Q: The target is a putative IS4/5 family transposase from Lysobacter sp. yr284: MHRPIQMHGPLERQAEPRAAARTGADDEAGFVRLGDQEWAQFVEVARTVIHLRPAEEDNTRRFVEAVLTVMSGRRFWAQLPSERFGKWYLHHHRNLRWLERGVWLALAQREAFGSERSRQMIGFVERQRASLQRQRARRRARLLSKDG

The starting design is this minibinder: RRRRRGRGDDDDDDREIERLYRQLRRVIRRLKRATDDGDRDEARRLADELADYMERLREFNLDDGLMQLVDVIADEEGISEDLAVRIKRRLMR

Modelled complex:
């Protein structure tokens, strides 16, 4: 019954994989890159709901770009190249914490990156929270059945 | 957990997750080899080990990440579609 993400698509139930944008050799894979102004707008909003360490700015910016790439439907988490983003599963886990703190909804409410991006963020949060609820329910059911 | 313990606890979680993903990848590769070799006893043992790592990773609510990891490994290691489906079904339980 519970299936992993769609066989050929992003984490979203209806989205199909987008063709990679061709900008250069590996960049034609279509990664989201934030400019300095976009990053500043992100920081202004995000720091109202989470603590952002200045010493970790490069790592946090890389993480945000990873999430935005997944959110846009350009890549699954596991398709994020480690040379660009490091270990995708750590970004996935960190994002669960950010979902709980409401970072993406705060950005969407401010329309920090425009109304289309805000709609993407809201849809992303809804899908990720639904997935997290299903995972927690399965774990609880396993513990009650002593299946593990 | 109610207690917030600062960044050191998050780093410990990240290290454990990384270790578990690394081990899961190794077990899946060995399971493919055992299956290709027809070594049913080794395949069964590896399937049990796989289930253990999966259960530990589920404590971090990363079940969907496990499905994606299997898809990546299947592509990289040339795991048969039939084996990949069986692995993913086991992960969903």
């Amino acid at each position: 019954m519970h299936r992993p993400i769609q066989m050929h698509g992003p984490l979203e139930r209806q989205a199909e994989p987008r063709a990679a944008a061709r900008t250069g050799a590996d960049d034609e894979a279509g990664f989201v890159r934030l400019g300095d102004q976009e990053w500043a707008q992100f920081v202004e909003v995000a720091r109202t709901v989470i603590h952002l360490r200045p010493a970790e700015e490069d790592n946090t910016r890389r993480f945000v770009e990873a999430v935005l790439t997944v959110m846009s439907g350009r890549r699954f988490w596991a398709q994020l190249p480690s040379e660009r983003f490091g270990k995708w599963y750590l970004h996935h886990h960190r994002n669960l914490r950010w979902l709980e703190r409401g970072v993406w909804l705060a950005l969407a409410q401010r329309e920090a990156f425009g109304s289309e991006r805000s709609r993407q963020m809201i849809g992303f949060v809804e899908r990720q929270r639904a997935s997290l609820q299903r995972q927690r329910a399965r774990r609880r059911a396993r513990l009650l059945s002593k299946d593990g | 957990r109610r207690r917030r313990r600062g960044r050191g606890d998050d780093d410990d979680d990240d290290r454990e997750i990384e270790r578990l993903y690394r081990q899961l990848r190794r077990v899946i590769r060995r399971l493919k080899r055992a299956t290709d070799d027809g070594d049913r006893d080794e395949a069964r043992r590896l399937a049990d080990e796989l289930a253990d790592y999966m259960e530990r990773l589920r404590e971090f609510n990363l079940d969907d990440g496990l499905m994606q990891l299997v898809d990546v490994i299947a592509d990289e290691e040339g795991i048969s579609e039939d084996l990949a489906v069986r692995i993913k079904r086991r992960l969903m339980r």

A: Every structure and every effect on binding discussed here comes from computational prediction, not from measurement.

Q: The first candidate changes the binder's Glu59 to Arg and Met92 to Ser. Glu59 rests against target Arg139, while Met92 grazes Arg138 and Arg142. Is the target predicted to be held more firmly?

A: No, about as firmly, so the starting sequence remains the working design. Arg59 only brushes target Arg139, and Ser92 has no steady partner. Neither original contact seems essential here.

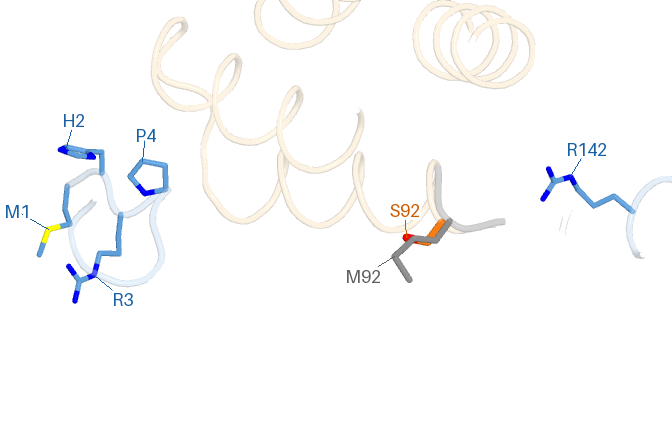
Met92 to Ser near target Arg142, with the old side chain gray, the new one orange and target residues blue. Here and below, any dashes link polar atoms that lie close in one sampled model; the discussion ignores those that don't recur across predictions.

Q: Next come Arg25 to Glu in helix 1, with no steady target contact, and Asn61 to Asp, in a loop against target Leu132. Is it true that predicted binding is unaffected?

A: No, it rises greatly, and this becomes the working design. Asp61 keeps the Leu132 contact and forms salt bridges with target Arg136 and Arg139, while Glu25 makes no lasting contact. A carboxylate beside two arginines is the likeliest explanation, though the mutations are not tested separately.

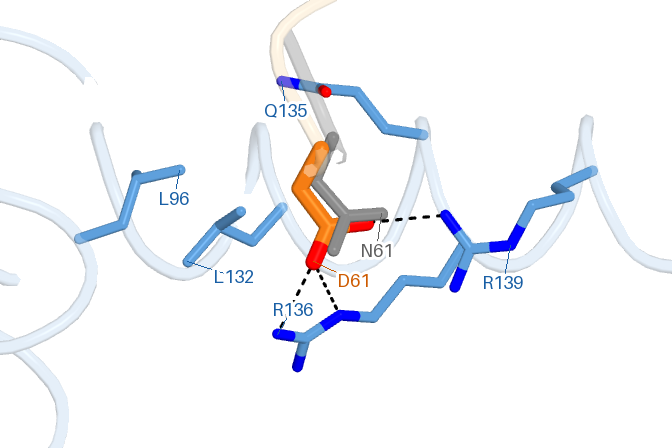
Asn61 to Asp with target Leu132, Arg136 and Arg139.

Q: Do Glu55 to Gln and Gly65 to Leu improve predicted binding? Glu55, in helix 2, forms salt bridges with target Arg142 and Lys146. Gly65, in helix 3, lightly touches target Ala78, Trp88 and His92.

A: No, the candidate is predicted to bind far worse and is dropped. It cannot be placed reliably on the target, so its contacts are unknown. Leucine may not fit where glycine lets the helix approach closely, and glutamine also gives up the charge behind those salt bridges.

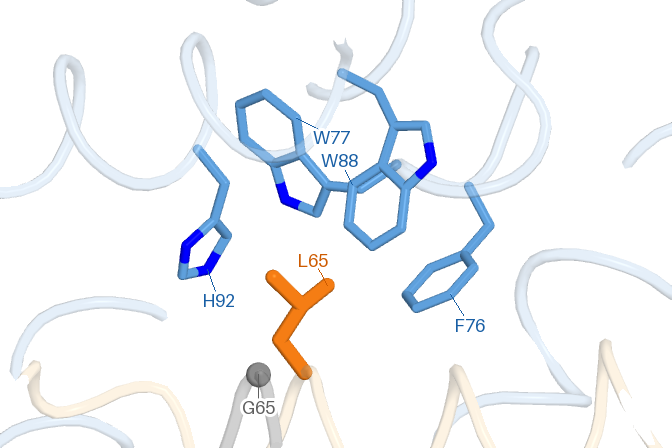
Gly65 to Leu with target Phe76, Trp77, Trp88 and His92.

Q: Are Phe60 to Asp and Asp64 to Asn tolerated without loss of predicted affinity? Phe60 ends helix 2 against target His93, and Asp64, in helix 3, hydrogen-bonds to target Ser131.

A: No, predicted affinity falls sharply, and neither is kept. The binder shifts, Asp60 just skims target Leu132 and Gln135, and Asn64 loses the hydrogen bond. Replacing a hydrophobic ring with a charge could be responsible, as could weakening the hydrogen-bond acceptor.

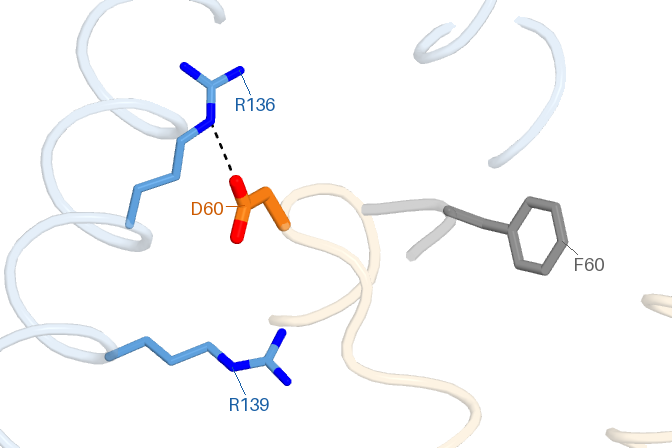
Phe60 to Asp with target Arg136 and Arg139, the old binder overlaid on the new pose.

Q: I'm curious whether Leu69 to Phe and Asp82 to Glu tighten the modelled binding. Leu69, in helix 3, lies against target Trp88, and Asp82, in helix 4, has no steady partner on the target.

A: Yes, the predicted hold is much firmer, and both enter the working design. Phe69 also lies against Trp88, a suitable neighbour for either hydrophobic side chain, and Glu82 stays out of contact. The contacts do not explain so large a gain.

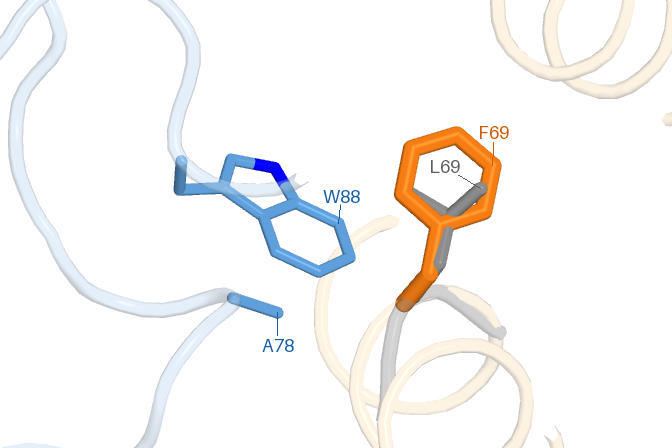
Leu69 to Phe with target Ala78 and Trp88.

Q: Would Glu59 to Phe and Asp61 to Ser leave predicted binding unaffected? Glu59 now just grazes target Arg139, while Asp61 touches Leu132 and forms a salt bridge with Arg136.

A: No, predicted binding drops, so the working design stands. The binder moves, and its Leu62 leaves target His92 and His93. Phe59 brushes target Leu96, and Ser61 makes only a backbone hydrogen bond to Gln135. Losing the acid at 61 is a plausible cause, although Phe59 may share the blame.

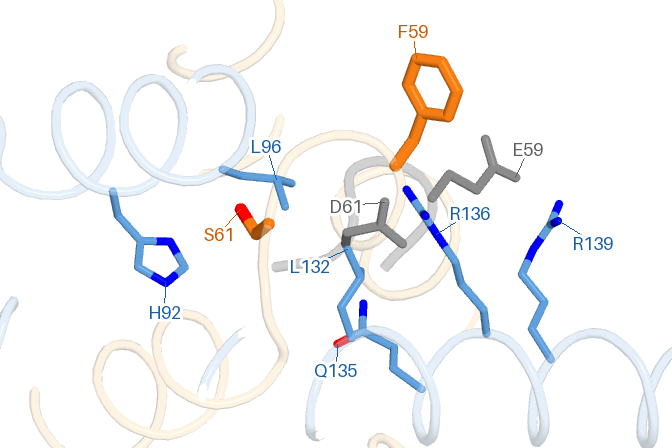
Asp61 to Ser and Glu59 to Phe with target Leu96, Leu132, Gln135, Arg136 and Arg139.

Q: Do Tyr21 to Met and Ile28 to Val, both in helix 1, make the modelled binding better? Tyr21 sits against target Trp88 and Tyr89, and Ile28 makes no steady target contact.

A: Yes, predicted binding goes up, and both are carried forward. Met21 retains only the Tyr89 contact, and Val28 gains none. Elsewhere, the binder's Asp61 adds a backbone hydrogen bond to target Gln135, while its Glu55 loses the bridge to Arg142. Small adjustments across the interface may matter, but neither mutation clearly earns the credit.

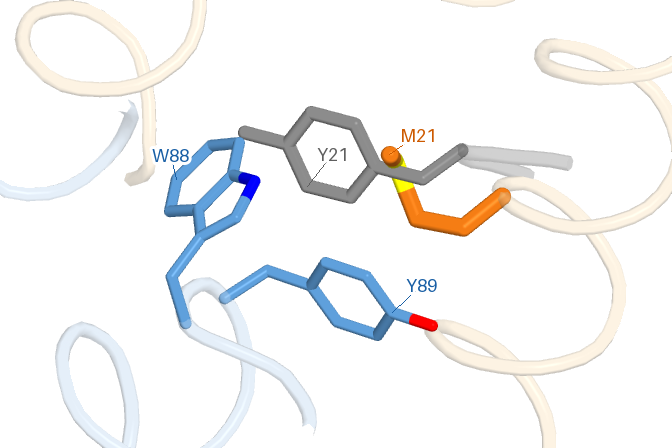
Tyr21 to Met with target Trp88 and Tyr89.

Q: Does predicted affinity survive Asp10 to Asn and Ile17 to Gly in helix 1? Asp10 forms a salt bridge with target Arg97, and Ile17 nestles against target Tyr89 and His93.

A: No, much of it is lost, and the candidate is set aside. The binder repositions, and neither new residue keeps a steady contact. Asparagine lacks the charge for a salt bridge, while glycine removes a hydrophobic side chain and tends to destabilize helices. Either could contribute.

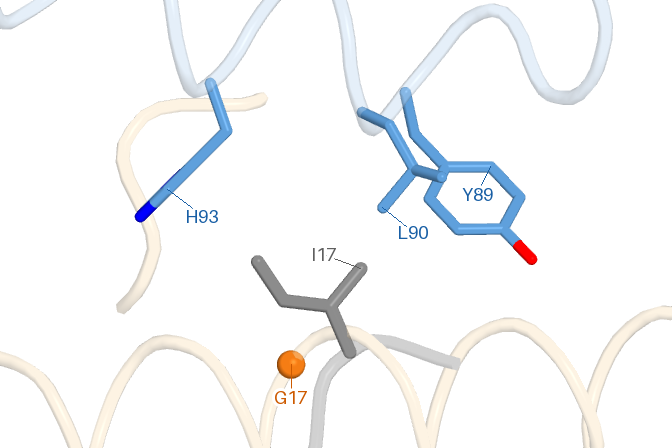
Ile17 to Gly with target Tyr89, Leu90 and His93.

Q: I wonder whether Phe69 back to Leu, with Met92 to Gln, gives a firmer predicted hold. Phe69 touches target Ala78 and Trp88, and Met92, in helix 4, leans on target Arg138.

A: No, the predicted hold is about as firm, and the working design stays. Leu69 reaches the same two residues, while Gln92 only grazes Arg138. This suggests that an aromatic ring is unnecessary at 69, and cautions against crediting phenylalanine alone for the earlier gain.

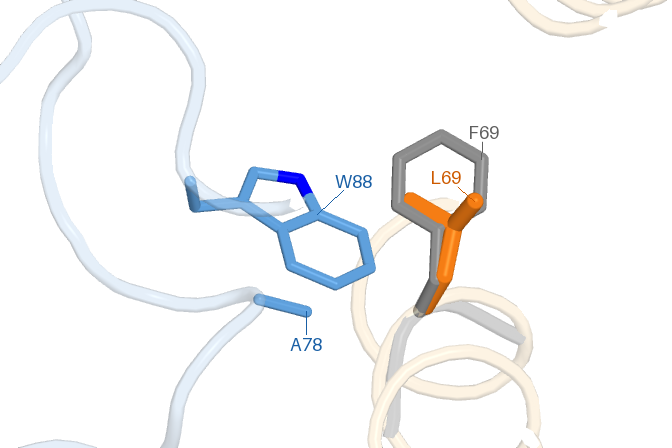
Phe69 to Leu with target Ala78 and Trp88.

Q: Is it true that Arg7 to Tyr and Asp63 to Asn leave predicted binding unchanged? Arg7 brushes target Arg53. Asp63, early in helix 3, touches target Gln135 and forms a salt bridge with Arg138.

A: Yes, it is essentially unchanged, and neither is adopted. Tyr7 has no steady partner. Asn63 loses the salt bridge but stays against Gln135, making a backbone hydrogen bond with it. The charge at 63 appears dispensable.

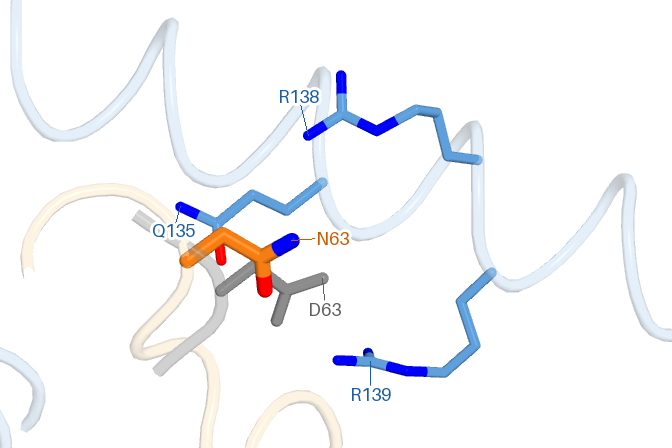
Asp63 to Asn with target Gln135, Arg138 and Arg139.

Q: Do Phe60 to Met and Leu62 to Asn help predicted binding? Phe60 now lightly touches target His93 and Leu96, while Leu62, at the start of helix 3, sits against target His92 and His93.

A: No, predicted binding is far worse, so both are discarded. In a shifted pose, Met60 meets His93 and Asn62 hydrogen-bonds to His92. That polar contact may be a poor substitute for leucine covering two histidine rings, though losing Phe60 could also matter.

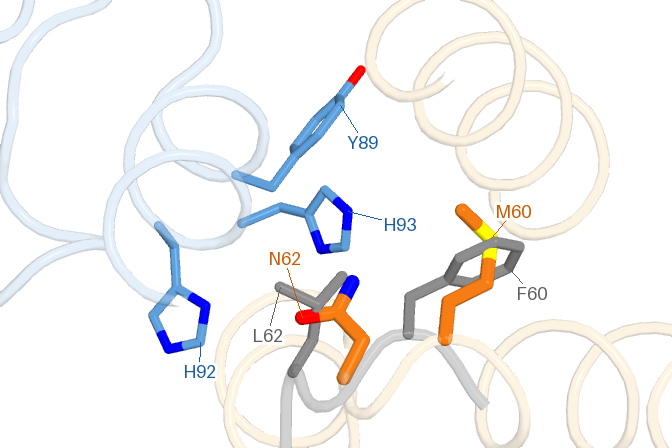
Leu62 to Asn and Phe60 to Met with target Tyr89, His92 and His93.

Q: Are Leu62 to Pro and Gly65 to Glu tolerated in the predictions? Leu62 covers those same histidines, and Gly65 skims target Ala78, Trp88 and His92.

A: No, predicted affinity drops steeply, and the working design is retained. No dependable bound arrangement emerges. Proline may distort the start of the helix, and glutamate may crowd the target. Both replacements for Gly65 accompany large losses, consistent with a tight space, but each comes with another mutation.

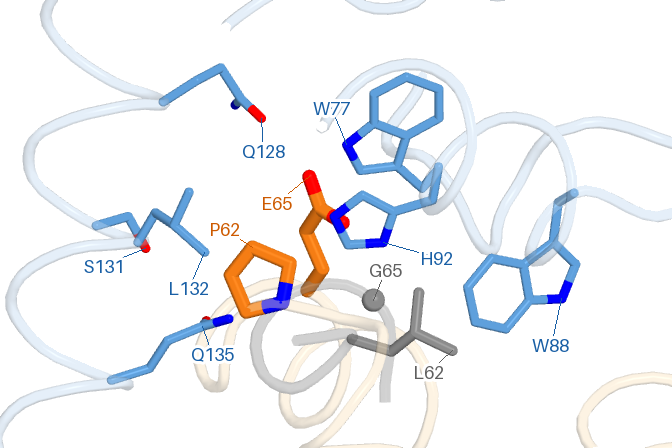
Gly65 to Glu and Leu62 to Pro with target Trp88, His92 and Gln135, the variant overlaid on the earlier design's pose.

Q: I'm curious whether Glu18 to Asp and Glu77 to Ile strengthen predicted binding. Glu18, in helix 1, touches target Leu90 and forms a salt bridge with Lys87. Glu77, in helix 3, has no steady target contact.

A: No, it is about as strong, so neither is kept. Asp18 preserves the salt bridge and trades Leu90 for a hydrogen bond to target Tyr89, while Ile77 finds no partner. The shorter acid apparently reaches the lysine well enough.

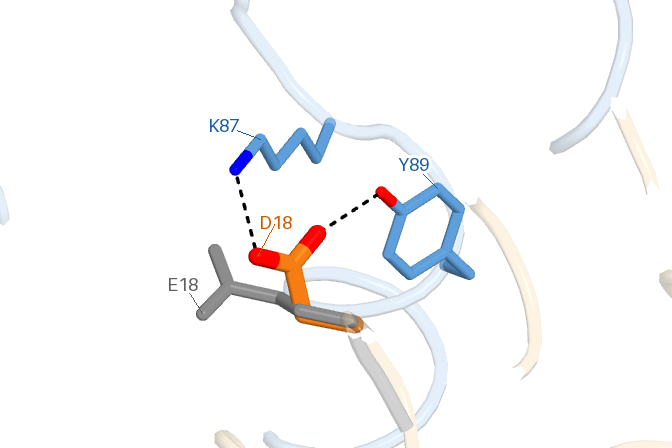
Glu18 to Asp with target Lys87 and Tyr89, the old binder overlaid on the new pose.

Q: Would Asp14 to Ile and Asp63 to Thr leave the modelled binding unaffected? Asp14, in helix 1, rests on target Leu90, and Asp63 contacts target Gln135 and Arg138.

A: Yes, predicted binding is essentially unaffected, and the working design remains. Ile14 only brushes target Leu90 and His93, so its hydrophobic surface seems little used. Thr63 hydrogen-bonds to Gln135, which may offset the missing salt bridge.

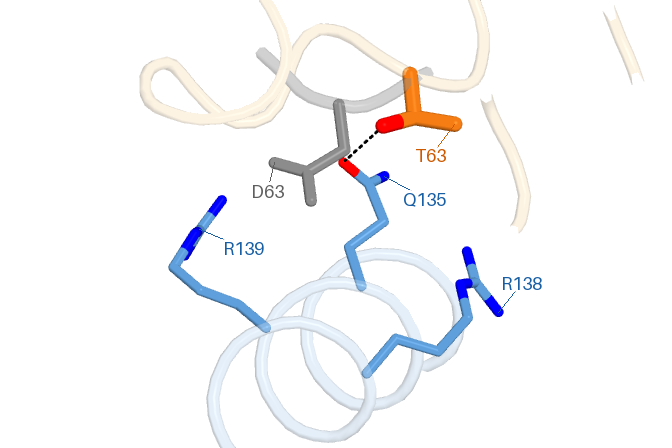
Asp63 to Thr with target Gln135, Arg138 and Arg139.

Q: Does reverting Met21 to Tyr and Phe69 to Leu improve predicted binding? Met21 lies against target Tyr89, and Phe69 against target Ala78 and Trp88.

A: No, it stays about the same, and the reversions are not adopted. Tyr21 touches target Trp88 and Tyr89 and hydrogen-bonds to Trp88, while Leu69 keeps both contacts. The earlier gains therefore seem not to require Met21 or Phe69. Their companions, Val28 and Glu82, might act indirectly, but that is untested.

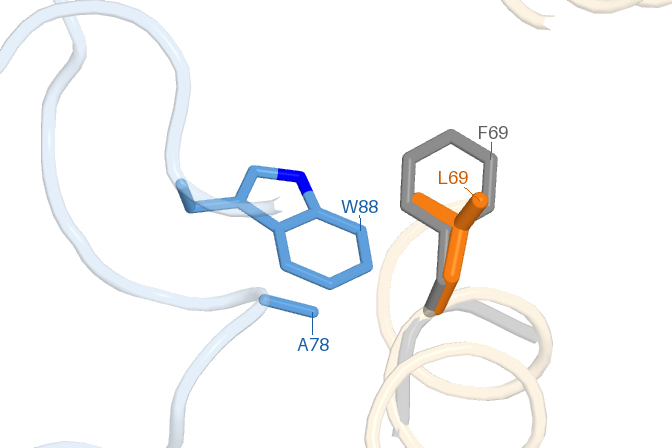
Phe69 to Leu with target Ala78 and Trp88.

Q: Is predicted affinity preserved with Glu18 to Asp and Met92 to Lys? Glu18 contacts target Lys87 and Leu90, and Met92 rests against target Arg138.

A: Yes, predicted affinity is about the same, and the working design stays. Asp18 again pairs with Lys87 and hydrogen-bonds to target Tyr89. Lys92 just grazes Arg138, so this position seems too peripheral for the like charges to matter much.

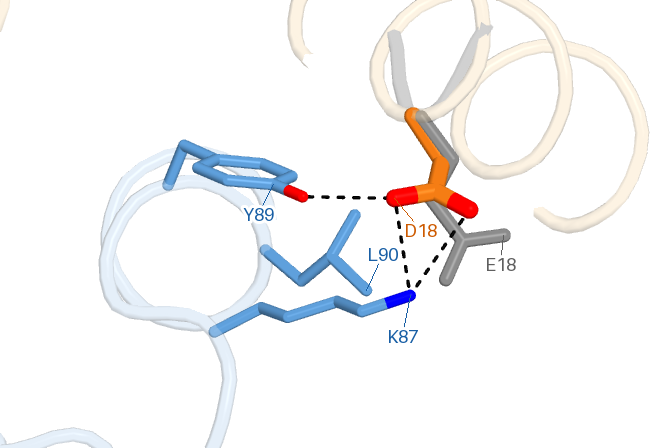
Glu18 to Asp with target Lys87, Tyr89 and Leu90.

Q: Which design comes out best overall?

A: The one carrying Tyr21 to Met, Arg25 to Glu, Ile28 to Val, Asn61 to Asp, Leu69 to Phe and Asp82 to Glu. It is predicted to bind far better than the start, with a confidently modelled interface.

Its sequence is: RRRRRGRGDDDDDDREIERLMRQLERVVRRLKRATDDGDRDEARRLADELADYMERLREFDLDDGLMQFVDVIADEEGISEELAVRIKRRLMR

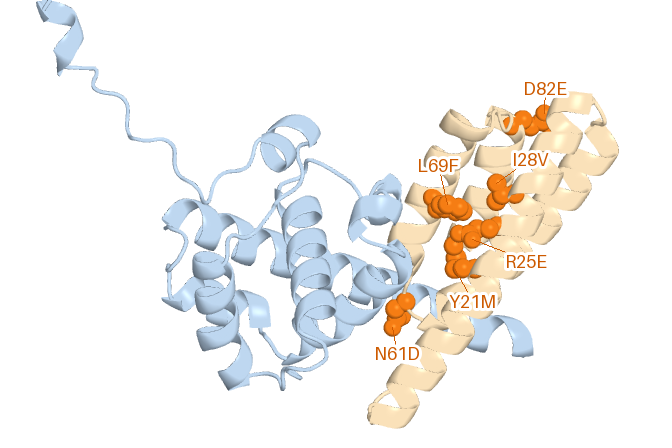
The whole final complex, with the target pale blue, the binder pale orange and side chains that differ from the start as orange spheres.

Q: What does this target want from a binder?

A: The predictions favor hydrophobic side chains against its aromatic and histidine residues, with acids facing the surrounding positive charges. On the binder, that means Ile17 against target Tyr89 and His93, Leu62 against His92 and His93, Met or Tyr at 21 beside Tyr89, and Phe or Leu at 69 beside Ala78 and Trp88.

Among the binder's acids, Asp61 has the best support, facing target Arg136 and Arg139. The predictions also favor keeping Asp10 for target Arg97, either acid at 18 for Lys87, and Asp64 for Ser131. Binder Gln68 hydrogen-bonds to the backbone of target Trp77 and Ala78, but is never varied. Binder positions 7, 14, 63, 77 and 92 tolerate the replacements tried.

The predictions disfavor enlarging the binder's Gly65, replacing Phe60 or Leu62, stripping the side chain from Ile17, and neutralizing Asp61. Because every candidate carries a pair of mutations, each of these preferences remains an inference.